# Designing a minibinder against an S24 family peptidase

Our target was an S24 family peptidase from Pseudomonadota.

Target sequence: MASNSGKGGADYDGGRTTGFASPAGDAIEGPIDLGEVLDLRRPHRYPVRVLGDALRERGIHPGDILIADAAAPPADGRVCIAMVHGDVWVCQIAYKRGQWWLRPASGAREPLPVVAEDDIEVWAVVAALVRTEV

Starting binder: MEELEKLFNQFFEILNKGNDEEVKVLAYELSAVFRLHKEYIQLERMLEEFADDEEAREEIEEEMEEVEEEMEEAMEEFKEMLEEYEERRKQ

Predicted structure:
């Protein structure tokens, strides 16, 4: 249960009166609003549906929804969505021996180094997973 | 923002149907939108860093407005390309 105010200190004087109720940091007894739990009102988070089996070894299944965060910095071990030479990959970021790599989940291809001059662009880091079919 | 989320998911639906050369062109165009989005996020961070410098803040905010306009233009172009792709696929 991530909370967006963790420090418990900041007052809001923001003029917009929407959804800033942060009760004593504890459970909200009303219905769960997934938009609030997943912090989807942030302009930098985008739900994306997984379309195939490429991430099955990481426990991510077809039909899962990934919460893509375009503002999150890449970090070793994080899953990301990237364009690789015009193709789109959902892959793991790895940092090894001073070099960043994109590791495809399927294992059929070698990890690809990330170099600034290549046609490789990381679009977003995956912040969360939602599974609607169990 | 809601518009980008919508376009992002529309692109993924197209990607699921096939992998032809036109889909690669769409991916490059969407990458341009995300590149501008990253610029905007960097400018947001600079505003926090230069909070006490009024001249710097005004300059950064002006640049943020320019990036925002460029991003809207790029999204509109991408949206038109998506519509054209979908129309050709019906034929």
């Amino acid at each position: 249960m991530a909370s967006n105010s963790g420090k418990g200190g900041a007052d809001y004087d923001g003029g917009r009166t929407t959804g800033f109720a942060s009760p004593a940091g504890d459970a909200i007894e009303g219905p769960i609003d997934l938009g609030e739990v997943l912090d989807l009102r942030r302009p930098h988070r985008y739900p994306v549906r997984v379309l195939g089996d490429a991430l099955r070894e990481r426990g991510i299944h077809p039909g899962d929804i990934l919460i893509a965060d375009a503002a999150a910095p890449p970090a070793d071990g994080r899953v990301c969505i990237a364009m690789v030479h015009g193709d789109v990959w959902v892959c793991q970021i790895a940092y090894k021996r001073g070099q960043w790599w994109l590791r495809p989940a399927s294992g059929a291809r070698e990890p690809l180094p990330v170099v600034a001059e290549d046609d490789i662009e990381v679009w977003a880091v995956v912040a969360a997973l939602v599974r609607t079919e169990v | 923002m809601e518009e980008l989320e919508k376009l992002f998911n529309q692109f993924f639906e197209i990607l699921n149907k096939g992998n032809d050369e036109e889909v690669k062109v769409l991916a490059y165009e969407l990458s341009a939108v995300f590149r501008l989005h990253k610029e905007y996020i960097q400018l947001e961070r600079m505003l926090e860093e230069f909070a006490d410098d009024e001249e710097a803040r005004e300059e950064i905010e002006e640049e943020m407005e320019e990036v925002e306009e460029e991003m809207e233009e790029a999204m509109e172009e991408f949206k038109e390309m998506l519509e054209e792709y979908e129309e050709r696929r019906k034929q």

Every structure and binding outcome here was predicted by a model, and none was measured in an experiment.

## Round 1

We began with E5→Q/K24→P/A27→I/E44→R, which came out far behind the starting design in the prediction. The binder's I27 reached more target surface than alanine had, but position 44 lost its hydrogen bond to target H44, and binder K38 lost its salt bridge to target E121. Proline may also have strained the binder's second helix.

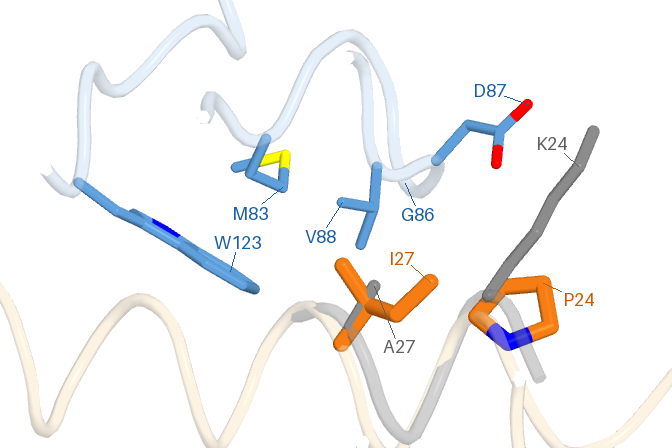
A27→I and K24→P, with old side chains in gray and new ones in orange, near target M83, G86, V88 and W123 in blue. Only one of the repeated predictions is pictured each time, with dashes for its possible hydrogen bonds; the text goes by what most predictions agree on, which may be fewer bonds.

## Round 2

M1→Y/R35→Y was predicted to destabilize the complex. The binder's Y1 settled against target P43, but Y35 only grazed target E121, and the salt bridges from binder R35 and K38 both disappeared. That acidic spot probably preferred positively charged partners.

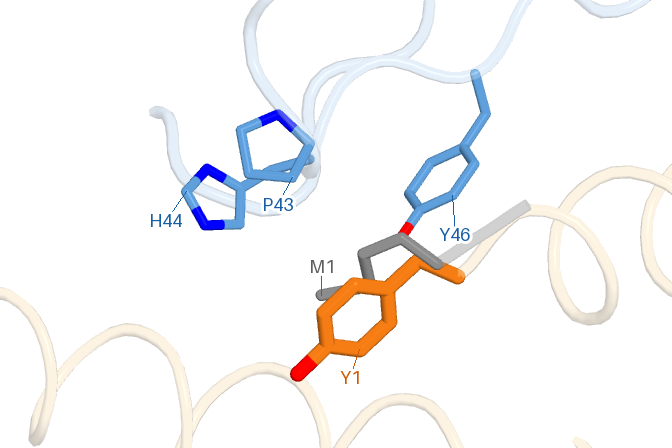
M1→Y beside target P43, H44 and Y46.

## Round 3

Next came L4→K/N16→L/S31→L/R35→Y, which fell far behind in the prediction. The model could not place the binder reliably, leaving no new contacts to read. One possibility is that leucine crowded the spot where binder S31 had hydrogen-bonded to target W123.

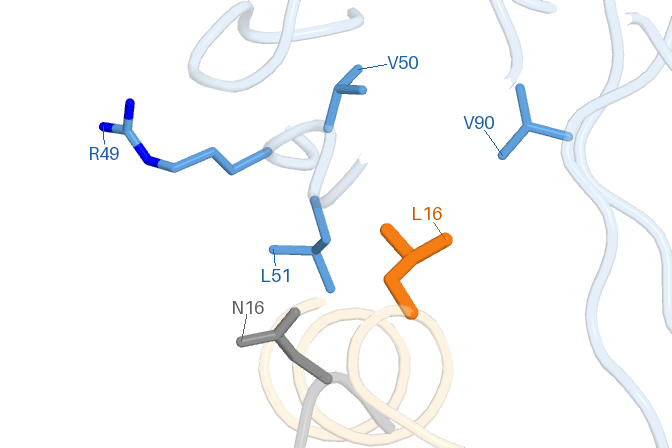
N16→L, laid onto the earlier pose, near target R49, V50 and L51.

## Round 4

A27→F/K38→F was predicted to destabilize the complex severely, and no dependable binding arrangement emerged. A large ring may not have fitted where binder A27 met target M83, and phenylalanine at 38 could not replace lysine's salt bridge to target E121.

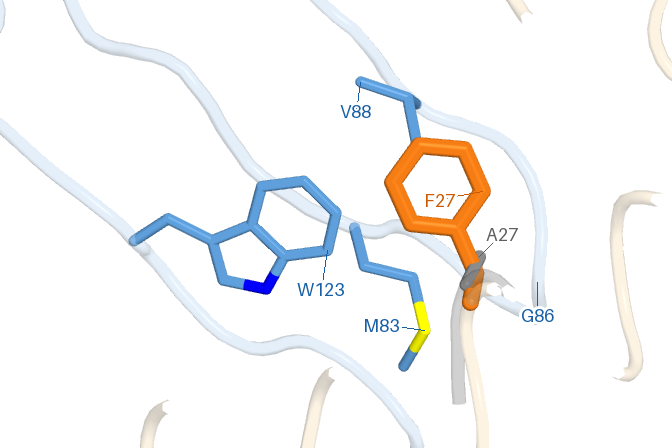
A27→F, laid onto the earlier pose, near target M83, V88 and W123.

## Round 5

The prediction put F8→Y/F12→H/Y28→A/L30→M far behind, with the binder's placement uncertain. Consider what had been there: binder F8 lay on target V48, I81 and W123, and binder F12 on target V48. More polar rings may have suited that greasy patch poorly, while alanine at 28 removed the group that hydrogen-bonded to target D119.

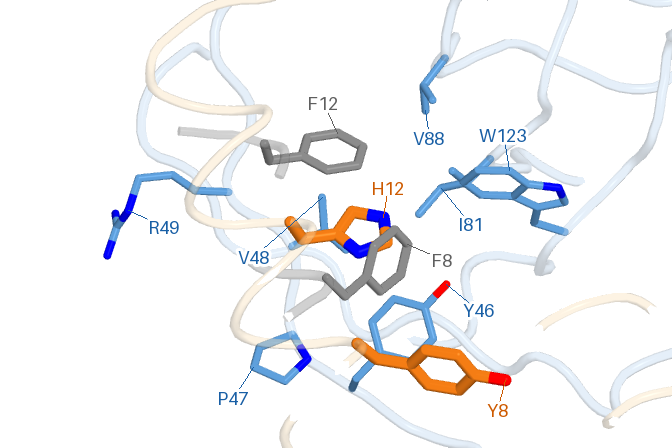
F8→Y and F12→H near target Y46, V48, I81 and W123.

## Round 6

With L4→K/F8→N/F12→V/Y28→F, the predicted destabilization was large. No trustworthy structure resulted, so we can only infer a cause. The first helix had given up much of the hydrophobic bulk that covered target Y46, V48 and I81.

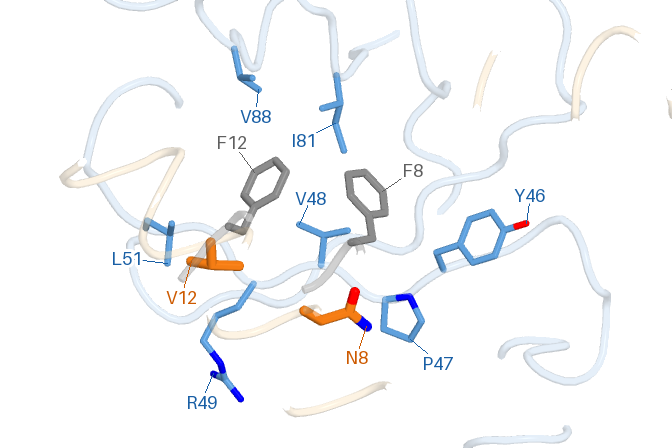
F8→N and F12→V, laid onto the earlier pose, near target Y46, V48 and I81.

## Round 7

N16→Q/S31→N came out ahead in the prediction. Binder N16 had simply rested on target L51. Glutamine, one carbon longer, hydrogen-bonded to the backbone of target R49, L51 and G52 and also touched V50. Binder N31 kept serine's contacts, including the hydrogen bond to target W123, and binder F12 gained target V90.

Glutamine's reach is a tempting explanation, though neither mutation was tested alone. Both were carried forward in the best design so far.

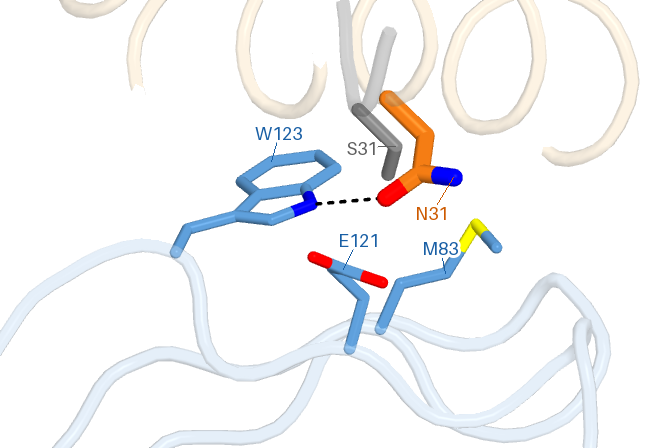
S31→N beside target M83, E121 and W123.

## Round 8

L4→V/F34→W came out behind the best design so far in the prediction. The tryptophan added contacts with target Y46 and A70 and a hydrogen bond to the backbone of target W123. However, the shorter valine let go of target Y46, and binder K38 lost its salt bridge to target E121. The losses apparently outweighed the gains.

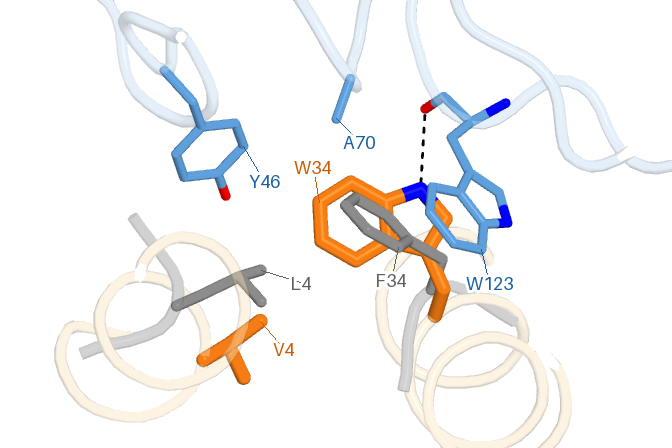
F34→W and L4→V near target Y46, A70 and W123.

## Round 9

L4→R/F11→H/L15→F/Q16→R was predicted to destabilize the complex greatly, and the model found no convincing fit. Polar groups had replaced the binder's hydrophobic contacts at 4 and 11, against target Y46, V88 and W123. Arginine may also have been unable to reproduce binder Q16's hydrogen bonds.

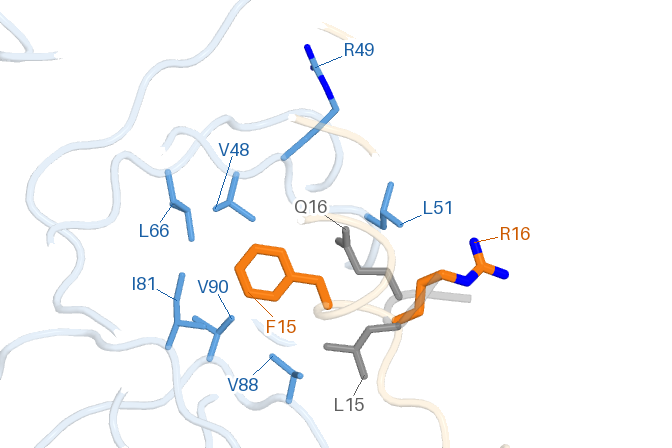
Q16→R and L15→F near target R49, L51, V88 and V90.

## Round 10

N9→Q/F12→V/Y28→R/E44→D finished far behind in the prediction. Binder R28 did form a salt bridge with target D119. But valine at 12 no longer reached target R49 or V90, aspartate at 44 lost target H44, and glutamine at 9 dropped the hydrogen bonds to the target backbone. The new charge pair evidently could not compensate.

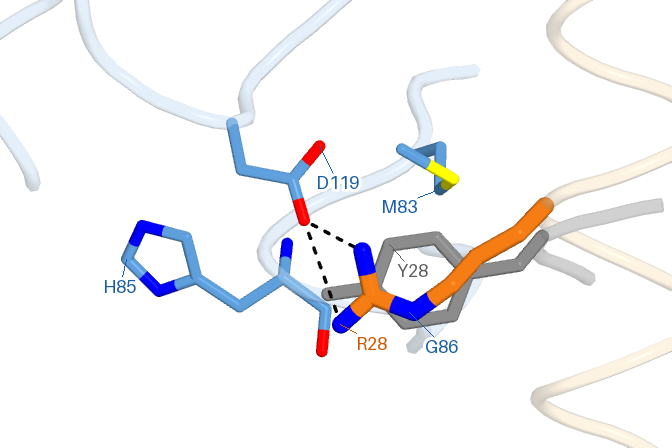
Y28→R beside target M83, H85, G86 and D119.

## Round 11

N9→Q/A32→I/F34→M/H37→E was predicted to stabilize the complex. Binder E37 hydrogen-bonded to target H44 as well as Y46, whereas histidine in the preceding best design had bonded only to Y46. Binder M34 stayed on target W123, and binder F8 gained target Y46.

A carboxylate plausibly suited those hydrogen-bond donors, but no mutation was isolated. Indeed, binder Q9 lost its bonds to the target backbone, and binder I32 made no lasting contact. All four mutations passed into the best design so far.

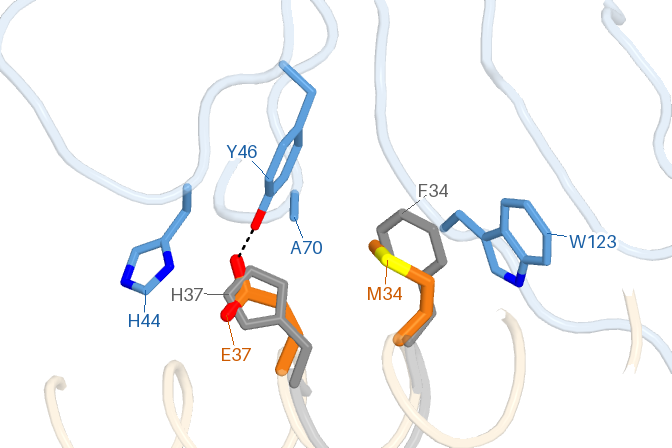
H37→E and F34→M near target H44, Y46, A70 and W123.

## Round 12

E13→N/Q16→N/K24→F/K38→G landed far behind the best design so far in the prediction, without a reliable docking position. The mutations shortened binder Q16, which had bonded to the target backbone, and removed the charge pairing binder K24 with target D87. Glycine may also have loosened the second helix.

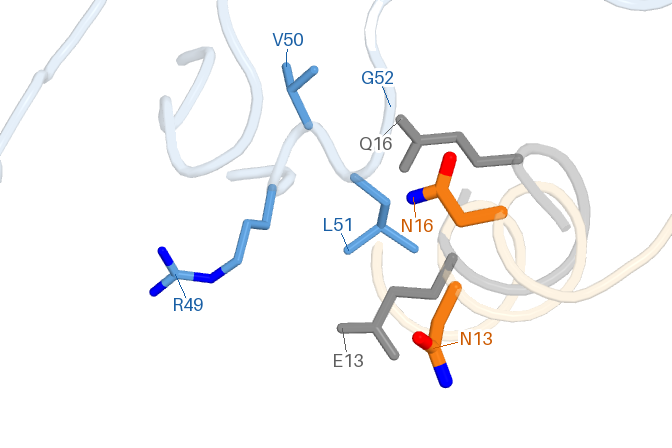
Q16→N and E13→N, laid onto the earlier pose, near target R49, V50, L51 and G52.

## Round 13

For E5→D/F12→Y/A27→M/N31→E, the model predicted a strongly destabilized complex and could not settle on its geometry. Glutamate at 31 would have put a negative charge near target E121, and tyrosine at 12 a hydroxyl near target V48 and V90. Either could have been costly.

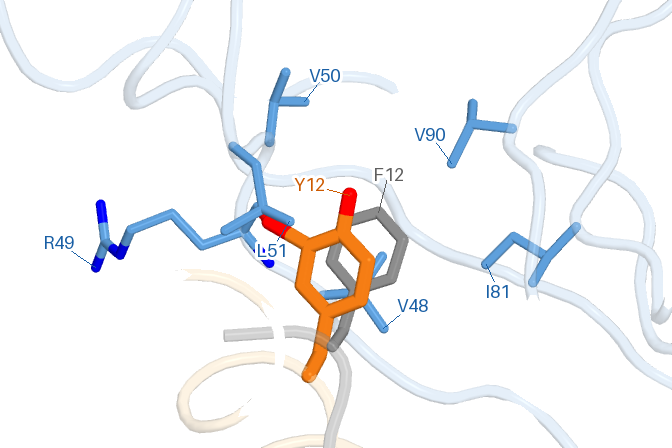
F12→Y near target V48, I81 and V90.

## Round 14

F8→Y/Q16→I/R35→K/R45→P came out far behind in the prediction. Binder Y8 kept target Y46 but lost V48, I81 and W123, suggesting that its hydroxyl was unwelcome there. Isoleucine and proline gave up hydrogen bonds to the target backbone. Notice, too, that binder K35 kept the positive charge yet lost the salt bridge to target E121.

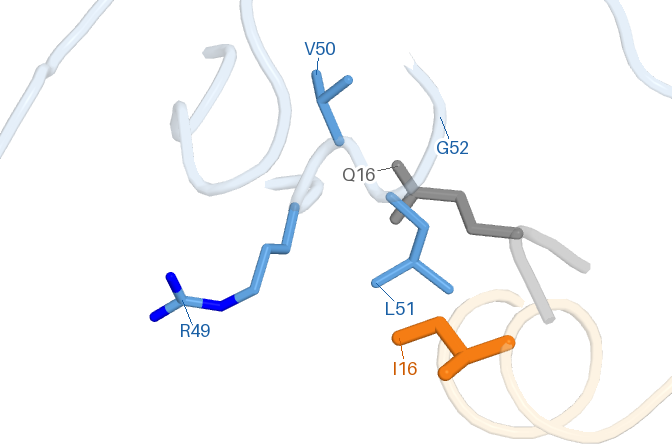
Q16→I beside target R49, V50, L51 and G52.

## Round 15

F8→G/A27→R/L30→E/E44→Q was predicted to destabilize the complex sharply. With no credible bound structure, the explanation remained an inference: glycine removed the binder's central aromatic ring, while positions 27 and 30 brought charges to the hydrophobic surface around target W123.

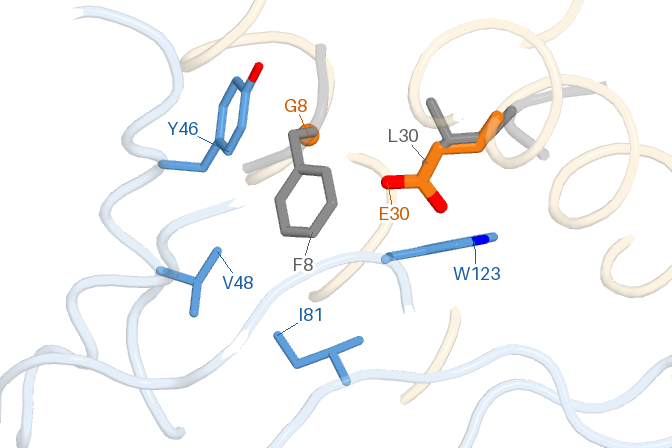
F8→G and L30→E, laid onto the earlier pose, near target Y46, V48, I81 and W123.

## Round 16

The prediction placed E5→A/F12→V behind. Binder A5 held on to target Y46 but lost P47, and binder V12 kept target V48 but lost V90. Both smaller side chains covered less of the target's strands, which probably accounted for the setback.

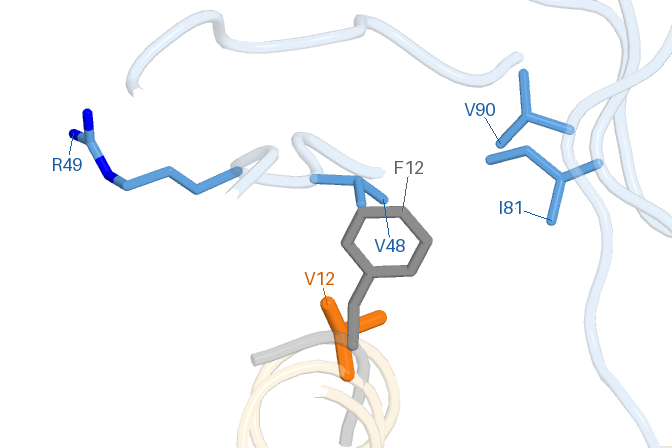
F12→V near target V48, R49, I81 and V90.

## Round 17

K17→V/E76→D came out about level in the prediction and was not kept. Binder K17 had only brushed target L51, and valine made no stable contact. Position 76, on the third helix, had no steady target partner in either form, so there was presumably little to gain or lose.

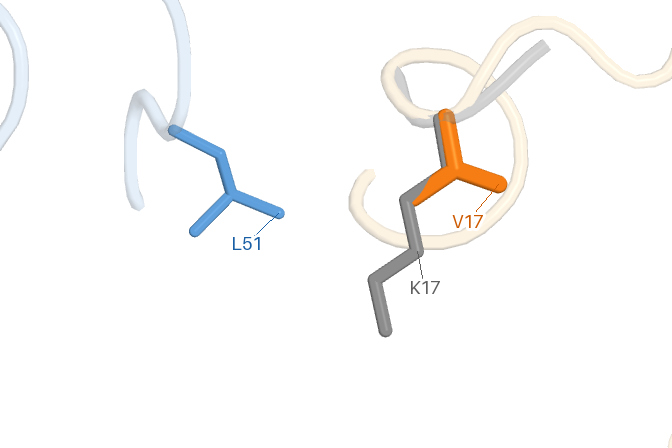
K17→V near target L51.

## What this target wants from a binder

The best design overall came from round 11. It carried N9→Q/N16→Q/S31→N/A32→I/F34→M/H37→E and came out ahead of the start in the prediction, with a confidently modelled interface.

Final binder: MEELEKLFQQFFEILQKGNDEEVKVLAYELNIVMRLEKEYIQLERMLEEFADDEEAREEIEEEMEEVEEEMEEAMEEFKEMLEEYEERRKQ

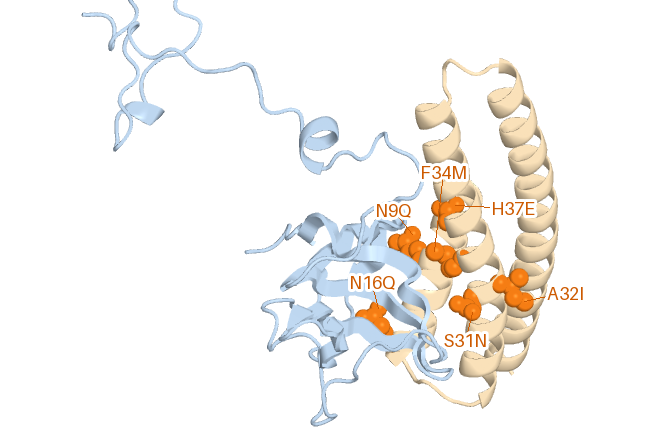
The final complex, with the target in pale blue, the binder in pale orange and side chains that differ from the start as orange spheres.

So what should we take away? Mutations always came in groups, so the preferences at single positions are inferences.

The predictions favored a hydrophobic center: binder F8 and F12 over target V48, I81 and V90, with binder F11, L15, L30 and M34 around target V88 and W123, and binder L4 on target Y46.

Around that center, they favored polar side chains with suitable reach and charge. These were glutamine at 16 for the backbone of target R49 and L51, a compact neutral residue at 31 for target W123, glutamates at 37 and 44 for target H44, and arginine at 35 for target E121.

They went against designs that shrank binder F8 or F12 or made them more polar, brought charge into the hydrophobic center, or put proline or glycine in the contacting helices. Every design that enlarged binder A27 also fell behind, and new contacts often failed to help when established ones were lost alongside them.